Q: The target is large ribosomal subunit protein eL31 from an uncultured archaeon: MAEDVVLTVPLKKMFYLPQYKRSKKAVRMLKSRLKRKLNVDQIKISKELNELLWSHGDSLKIRRIKVLAKIDKENSVAVLDVPGKKEKTEEKEETKEAKQQ

The starting binder is a nanobody, numbered sequentially along its chain: EVQLLESGGGLVQPGGSLRLSCAASGRTFSIAAMGWFRQAPGKGREFVATIFWSGGSTYYGDSVKGRFTISRDNSKNTAYLQMNSLRAEDTAVYYCAADDMEVNAPYRAQYWDYWGQGTQVTVSS

Predicted complex (target, then binder):
Amino acid sequence: MAEDVVLTVPLKKMFYLPQYKRSKKAVRMLKSRLKRKLNVDQIKISKELNELLWSHGDSLKIRRIKVLAKIDKENSVAVLDVPGKKEKTEEKEETKEAKQQ
Amino acid sequence: EVQLLESGGGLVQPGGSLRLSCAASGRTFSIAAMGWFRQAPGKGREFVATIFWSGGSTYYGDSVKGRFTISRDNSKNTAYLQMNSLRAEDTAVYYCAADDMEVNAPYRAQYWDYWGQGTQVTVSS
């Protein structure tokens, strides 16, 4: 059974690096960190998310990135995509709506 | 790389109040969320509350909603759990948790990387 979860991942540590290294390191960090966080053997990054990460070339400008992780437990794979679709709304129904301000 | 220290637990009568504190030390600049879980004797770990650093959004477990309030002090890297109208079923070891990501499923303990050692709260006549 597949599970979708939205994570906001900090990329601030990439800004300790020279600008030309940041985007590549951010992709590597996303794959390694989320492999462990989601307990999967493989992380794949969607075309849209990859384009977002490289939107300023090597010179990453994003300090925090929100990703939709589509987890396939049977194949031990998670696909990272850009959130803001219906999937995000379904996941928020209890957690976010429980606190009204 | 992040250490969490809970305080404020103890013995209290039903209907009473306690305030728990969780101080974070170490590489605290990476913290994006803090939260509380609890574990009663013979039971599994139950989600209590979480607060996200960005925007200050809060979330509560159904059993404590309306009675407990989570807050934070950014200058001290500390989260607080104000527990009011305490009941016998609130008796548990309360654990502070922290993570470097905001996850839209904070009730799932597996998404929390850092944990304190726990503080006992006992609600008894």
């Amino acid at each position: 059974m597949a599970e979708d979860v939205v994570l906001t991942v900090p990329l601030k540590k990439m800004f300790y690096l020279p600008q030309y290294k940041r985007s590549k390191k951010a992709v590597r960090m996303l794959k390694s960190r989320l492999k462990r966080k989601l307990n999967v053997d493989q992380i794949k990054i969607s075309k849209e998310l990859n384009e977002l990460l490289w939107s300023h070339g090597d010179s990453l400008k994003i300090r925090r990135i929100k990703v939709l992780a589509k987890i396939d437990k049977e194949n031990s794979v998670a696909v990272l995509d850009v959130p803001g679709k219906k999937e995000k709304t379904e996941e928020k129904e209890e957690t976010k709506e429980a606190k009204q301000q | 790389e992040v250490q969490l220290l809970e305080s404020g637990g103890g013995l209290v009568q039903p209907g009473g109040s306690l305030r728990l504190s969780c101080a974070a030390s170490g590489r605290t600049f990476s913290i994006a969320a803090m939260g509380w879980f609890r574990q009663a004797p013979g039971k599994g770990r139950e989600f209590v509350a979480t607060i996200f650093w960005s925007g200050g959004s809060t979330y509560y477990g159904d059993s404590v909603k309306g009675r407990f309030t989570i807050s934070r002090d950014n200058s001290k890297n500390t989260a607080y759990l104000q527990m009011n109208s305490l009941r016998a079923e609130d008796t548990a070891v309360y654990y502070c948790a922290a993570d470097d990501m905001e996850v839209n499923a904070p009730y799932r303990a597996q998404y929390w990387d850092y944990w304190g050692q726990g503080t006992q709260v006992t609600v008894s006549s």

A: All structures and binding changes here are computed, not measured in the lab.

Q: In the first round, does F29S/D100E reduce the binder's hold on the target?

A: No, the predicted hold is about the same, so the starting design remains the incumbent. In CDR1, S29 loses phenylalanine's packing against target K13 but keeps the backbone hydrogen bond to K12. In CDR3, E100 preserves the salt bridge to target R33, which seems to accept either acid.

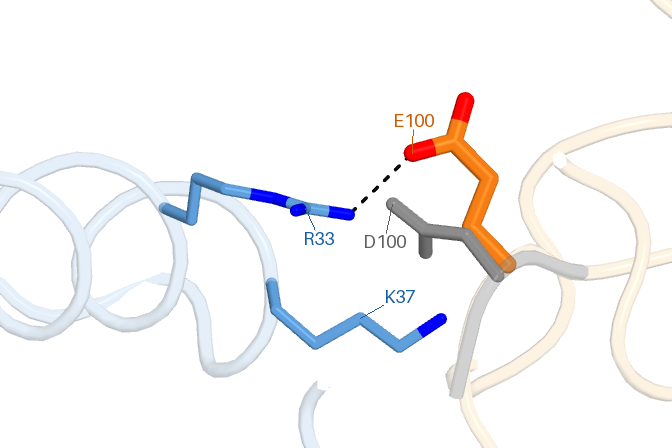
D100E near target R33 and K37, with the old side chain gray, the new one orange and target residues blue. The close-ups each come from a single predicted structure, whose polar contacts are dashed; some don't hold up in repeat predictions, and the text doesn't count them.

Q: How does W53I/E102D/N104D/A109K alter recognition of the target?

A: Predicted recognition worsens. In CDR3, D102 and D104 keep their backbone pairing with target strand residues T8 and V6, but the shorter D102 loses the salt bridge to target R64. That may contribute, though the swaps are not separated. Binder positions 53 and 109 make no steady contact before or after.

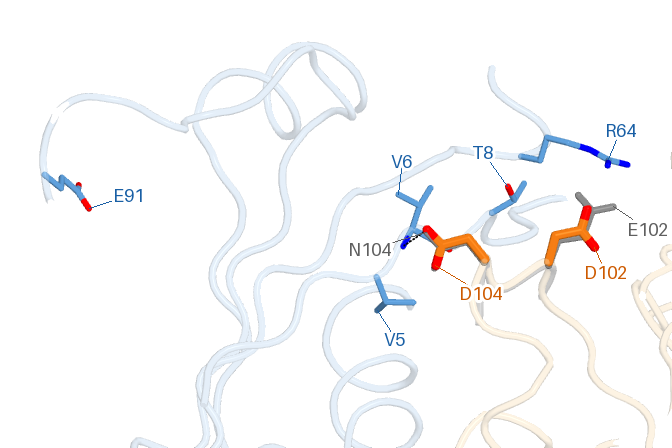
N104D and E102D with target V5, V6, T8, R64 and E91.

Q: Should I expect D100Q/E102Q to boost binding?

A: No, expect a decline. Q100 replaces the salt bridge to target R33 with a hydrogen bond, and Q102 keeps its backbone bond to target T8 but loses R64. Neutral amides probably complement these arginines less well than acids do.

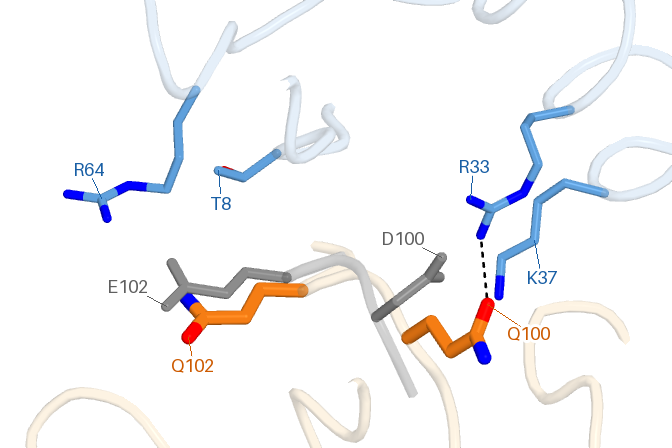
E102Q and D100Q with target T8, R33, K37 and R64.

Q: Would the D99E/D100Y variant bind less well than the incumbent?

A: Yes, it is predicted to bind less well. In CDR3, E99 retains the salt bridge to target K37, whereas Y100 only grazes target P10, R33 and K37. Losing the charge pair with R33 is the likelier cause.

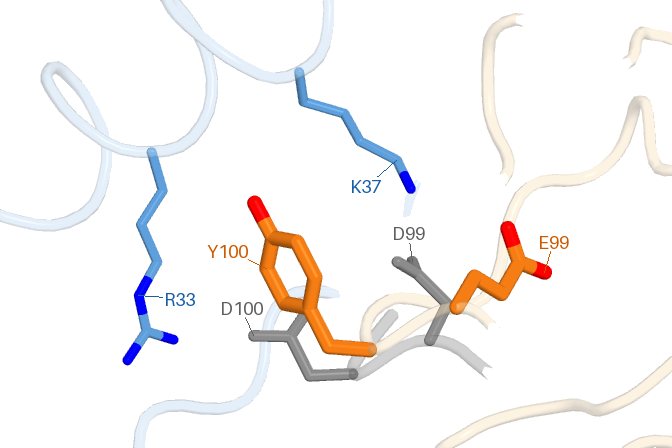
D100Y and D99E beside target R33 and K37.

Q: Does Y59D/M101T weaken the hold?

A: Yes, the predicted hold is far weaker, and no reliable pose emerges. Y59 in CDR2 has no steady contact in the incumbent, but M101 in CDR3 nestles among target V9, R33, L34 and K37. A short, polar threonine probably cannot fill that space between strand and helix, though Y59D may also matter.

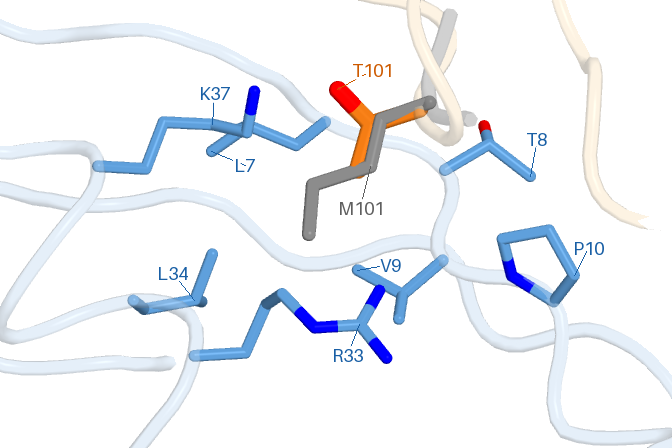
M101T amid target L7, V9, R33, L34 and K37.

Q: What does S54F/G56D do to recognition?

A: Predicted recognition improves, making this the incumbent. In CDR2, serine's hydrogen bond to target R64 gives way to F54 packing against P10 and R64, and the pose shifts. An aromatic ring plausibly suits the proline ring and arginine's flat face. Position 56 has no steady contact either way, but its contribution cannot be excluded.

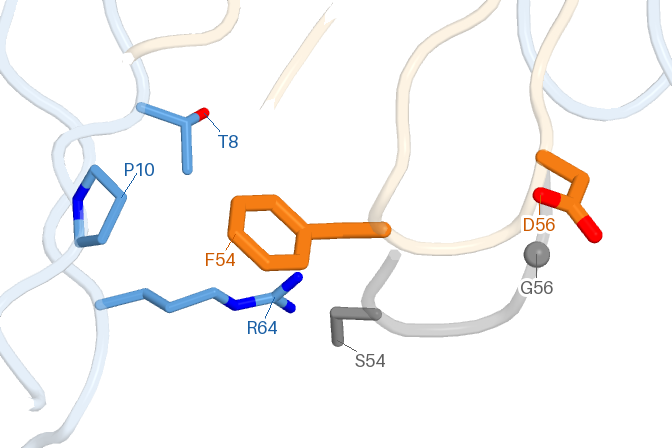
S54F and G56D near target T8, P10 and R64.

Q: Is F29W/M101E/E102I/V103I likely to boost binding?

A: No, expect a steep decline, with no trustworthy pose. The swaps alter binder contacts with target K13, T8 and L7, and put a charge where M101 lies against L7, V9 and L34. Burying an acid there is probably costly, although the other swaps could share the blame.

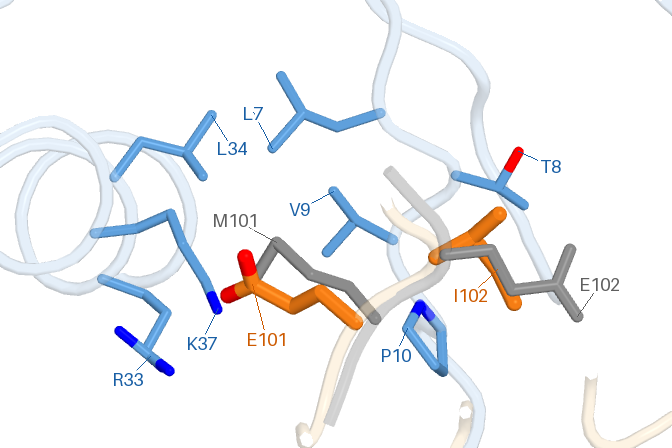
M101E and E102I, laid onto the earlier design's pose, with target L7, T8, V9, R33 and L34.

Q: Would D56N/D100W bind less well than the incumbent?

A: Yes, far less well in the prediction. Position 56 still has no steady partner. W100 spreads over target V9, P10, M29, R33 and K37, but the salt bridge disappears, the pose shifts and binder M101 loses contact with R33. Added packing apparently cannot replace the acid.

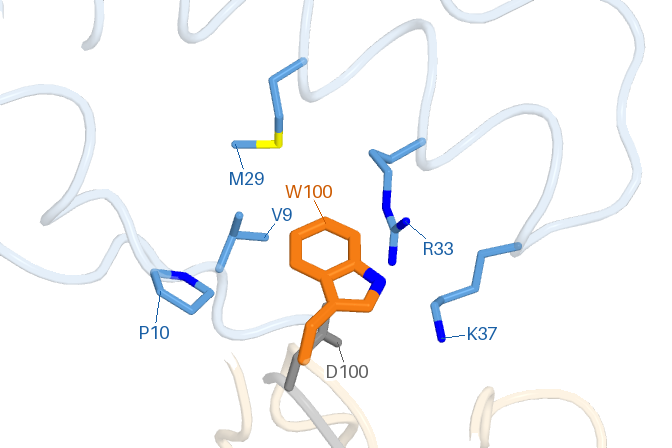
D100W against target V9, P10, M29, R33 and K37.

Q: Does W53L/P106F loosen the hold?

A: No, the predicted hold becomes firmer, and this becomes the incumbent. Position 53 in CDR2 has no steady contact with either side chain. In CDR3, F106 reaches target T95, where proline had no partner. That may help, but T95 lies in a highly charged tail that could be flexible, so the explanation is tentative.

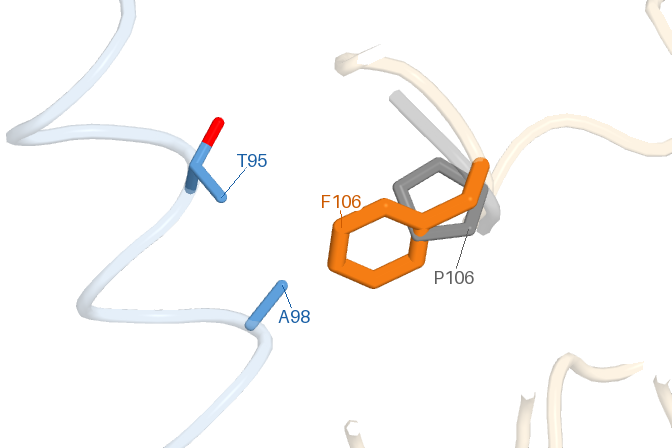
P106F near target T95 and A98, with the old binder laid onto the new pose.

Q: How does S57N/E102D change recognition?

A: Predicted recognition worsens. Position 57 in CDR2 stays without steady contact, and D102 keeps the backbone bond to target T8. The pose shifts and binder F29 loses target K13, but the swapped residues' own contacts don't explain the decline.

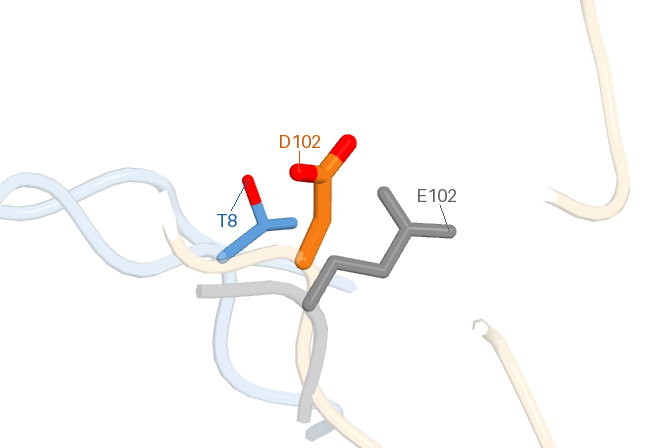
E102D beside target T8.

Q: Should I expect a boost from F106W/D113V?

A: No, expect a large decline. W106 only brushes target T95. In CDR3, D113 forms salt bridges with target R33 and K37, while valine scarcely reaches K37. Removing an acid from this basic helix face is a plausible cause, alongside the reduced tail packing.

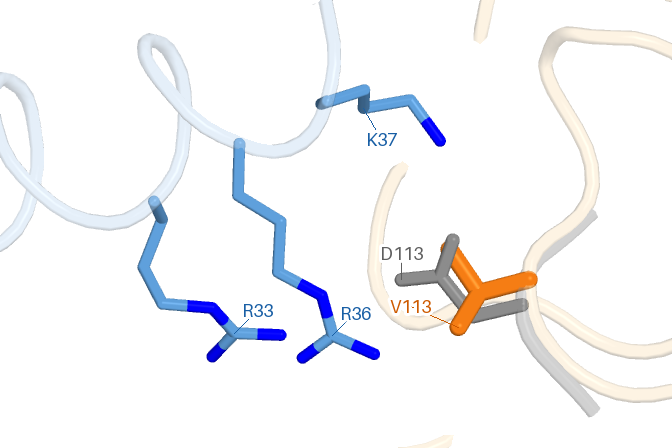
D113V near target R33, R36 and K37.

Q: Would F54L/E102S bind less well than the incumbent?

A: Yes, the prediction is weaker binding. L54 still rests against target R64 and S102 keeps the backbone bond to target T8, though the pose shifts. Leucine may match arginine less well than a flat ring does, but the contacts leave the cause open.

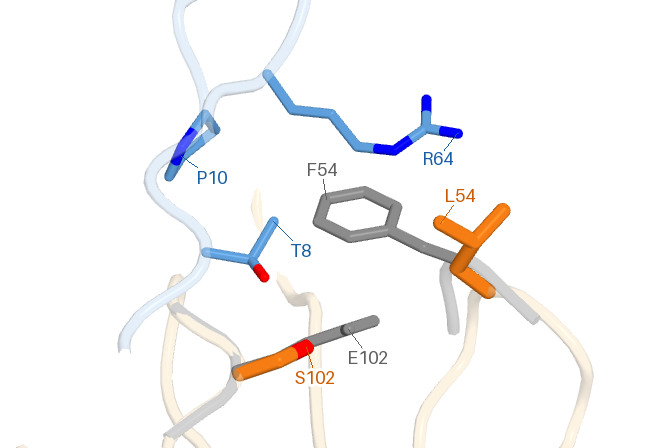
E102S and F54L with target T8, P10 and R64.

Q: Does D100Y/V103H/Y107F/R108G reduce the hold?

A: Yes, the predicted hold drops sharply, and the pose is uncertain. These CDR3 swaps remove the charges that pair with target R33 and E3, put a polar ring against target L7 and alter the residue touching target E94. No single loss can be blamed.

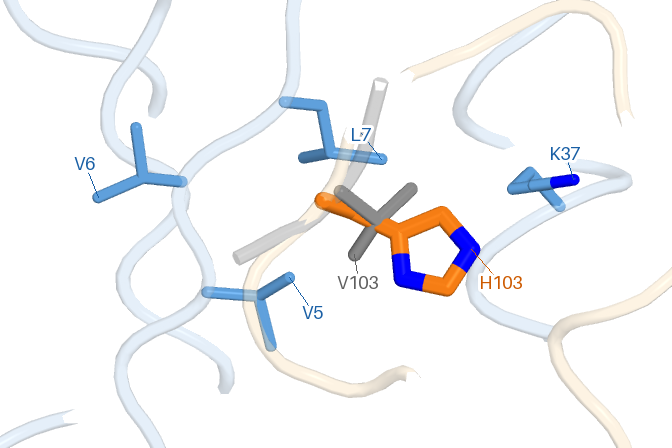
V103H near target V5, V6, L7 and K37.

Q: How does E102W/Y107R affect recognition?

A: Predicted recognition worsens. W102 keeps the backbone bond to target T8 and adds packing on V6, T8 and E91. R107 loses tyrosine's contact with target E94, which binder Y59 now touches. Arginine finds no steady partner despite the acidic tail, and the extra packing brings no net benefit.

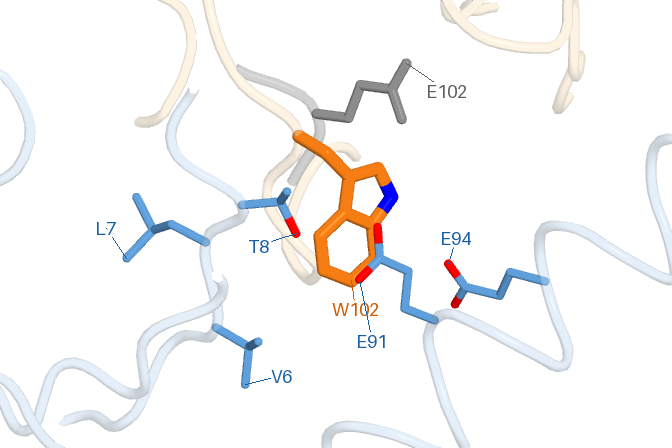
E102W with target V6, T8, E91 and E94, with the old binder laid onto the new pose.

Q: Should D99Y/E102R/N104H/Y107S boost binding?

A: No, expect a large decline, without a dependable pose. The swaps remove an acid facing target K37 and the ring touching E94, and change the residues paired with target T8 and V6. Making CDR3 more positive near a basic surface may also hurt.

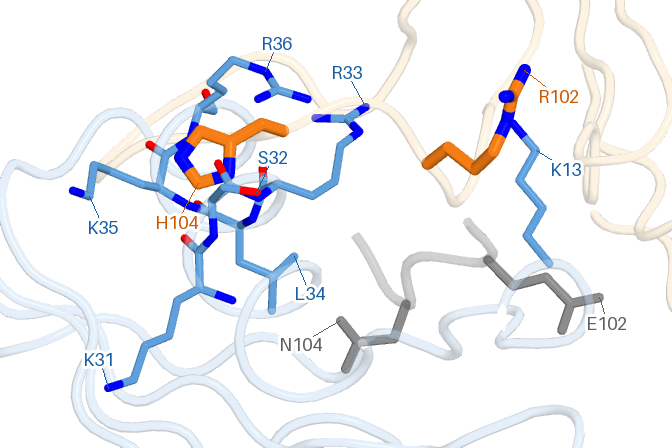
N104H and E102R, laid onto the earlier design's pose, with target K13 and K31 through R36.

Q: Would I31D/D99T/E102D/A105L bind less well than the incumbent?

A: No, it is predicted to bind better and takes over. In CDR1, D31 gains a salt bridge to target K12, and in CDR3, L105 gains packing on target E3 and V5; neither position had a steady contact before. T99 trades the salt bridge to target K37 for a hydrogen bond, while D102 keeps its backbone bond to T8. As the pose shifts, binder L53 meets target P10 and F29 leaves K13.

The new contacts plausibly drive the gain, though no swap is isolated. E102D also appears in losing variants, so it may simply be tolerated.

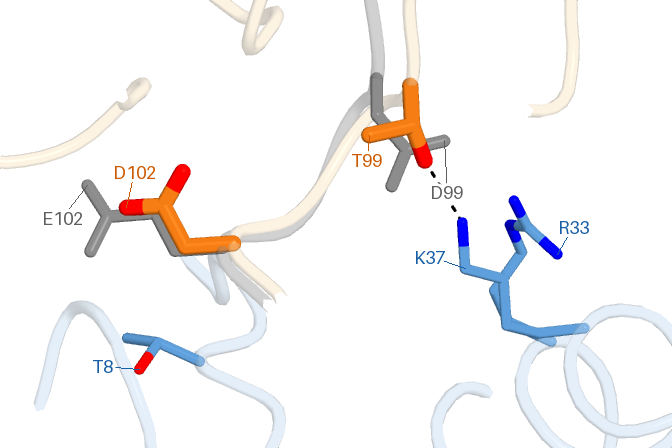
E102D and D99T with target T8, R33 and K37.

Q: Which design is best overall?

A: That one, which carries I31D/W53L/S54F/G56D/D99T/E102D/A105L/P106F. It is predicted to bind far better than the start, with a confidently modelled interface: EVQLLESGGGLVQPGGSLRLSCAASGRTFSDAAMGWFRQAPGKGREFVATIFLFGDSTYYGDSVKGRFTISRDNSKNTAYLQMNSLRAEDTAVYYCAATDMDVNLFYRAQYWDYWGQGTQVTVSS

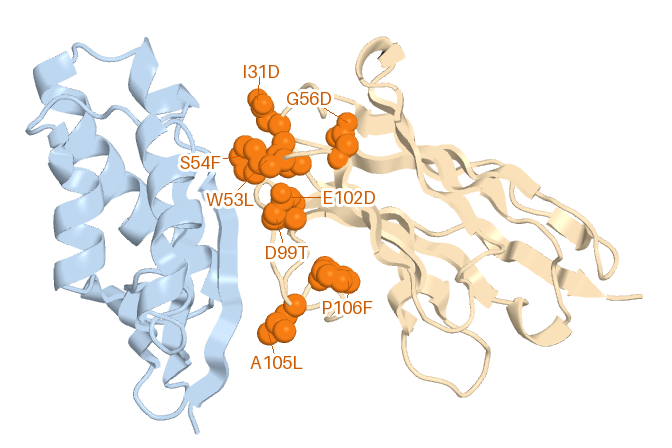
The final complex, target pale blue and binder pale orange, with side chains that differ from the start as orange spheres.

Q: What does this target want from a binder?

A: The predictions favor a CDR3 that pairs with the target's strand, through the backbones of binder positions 102 and 104 at T8 and V6. Beside it, they favor hydrophobic M101 between the strand and helix, with an aromatic at 54 against target P10 and R64. Binder L53 and L105 extend that packing in the best design.

They also favor complementary charges: binder acids at 100 and 113 for target R33 and K37, D31 for target K12, and R108 for target E3. Position 99 can apparently manage with a hydrogen bond to K37.

Avoid short polar or charged residues at 101, neutral replacements at 100 or 113, and bulk added merely to touch more surface. Because the swaps come in groups, each of these preferences remains an inference.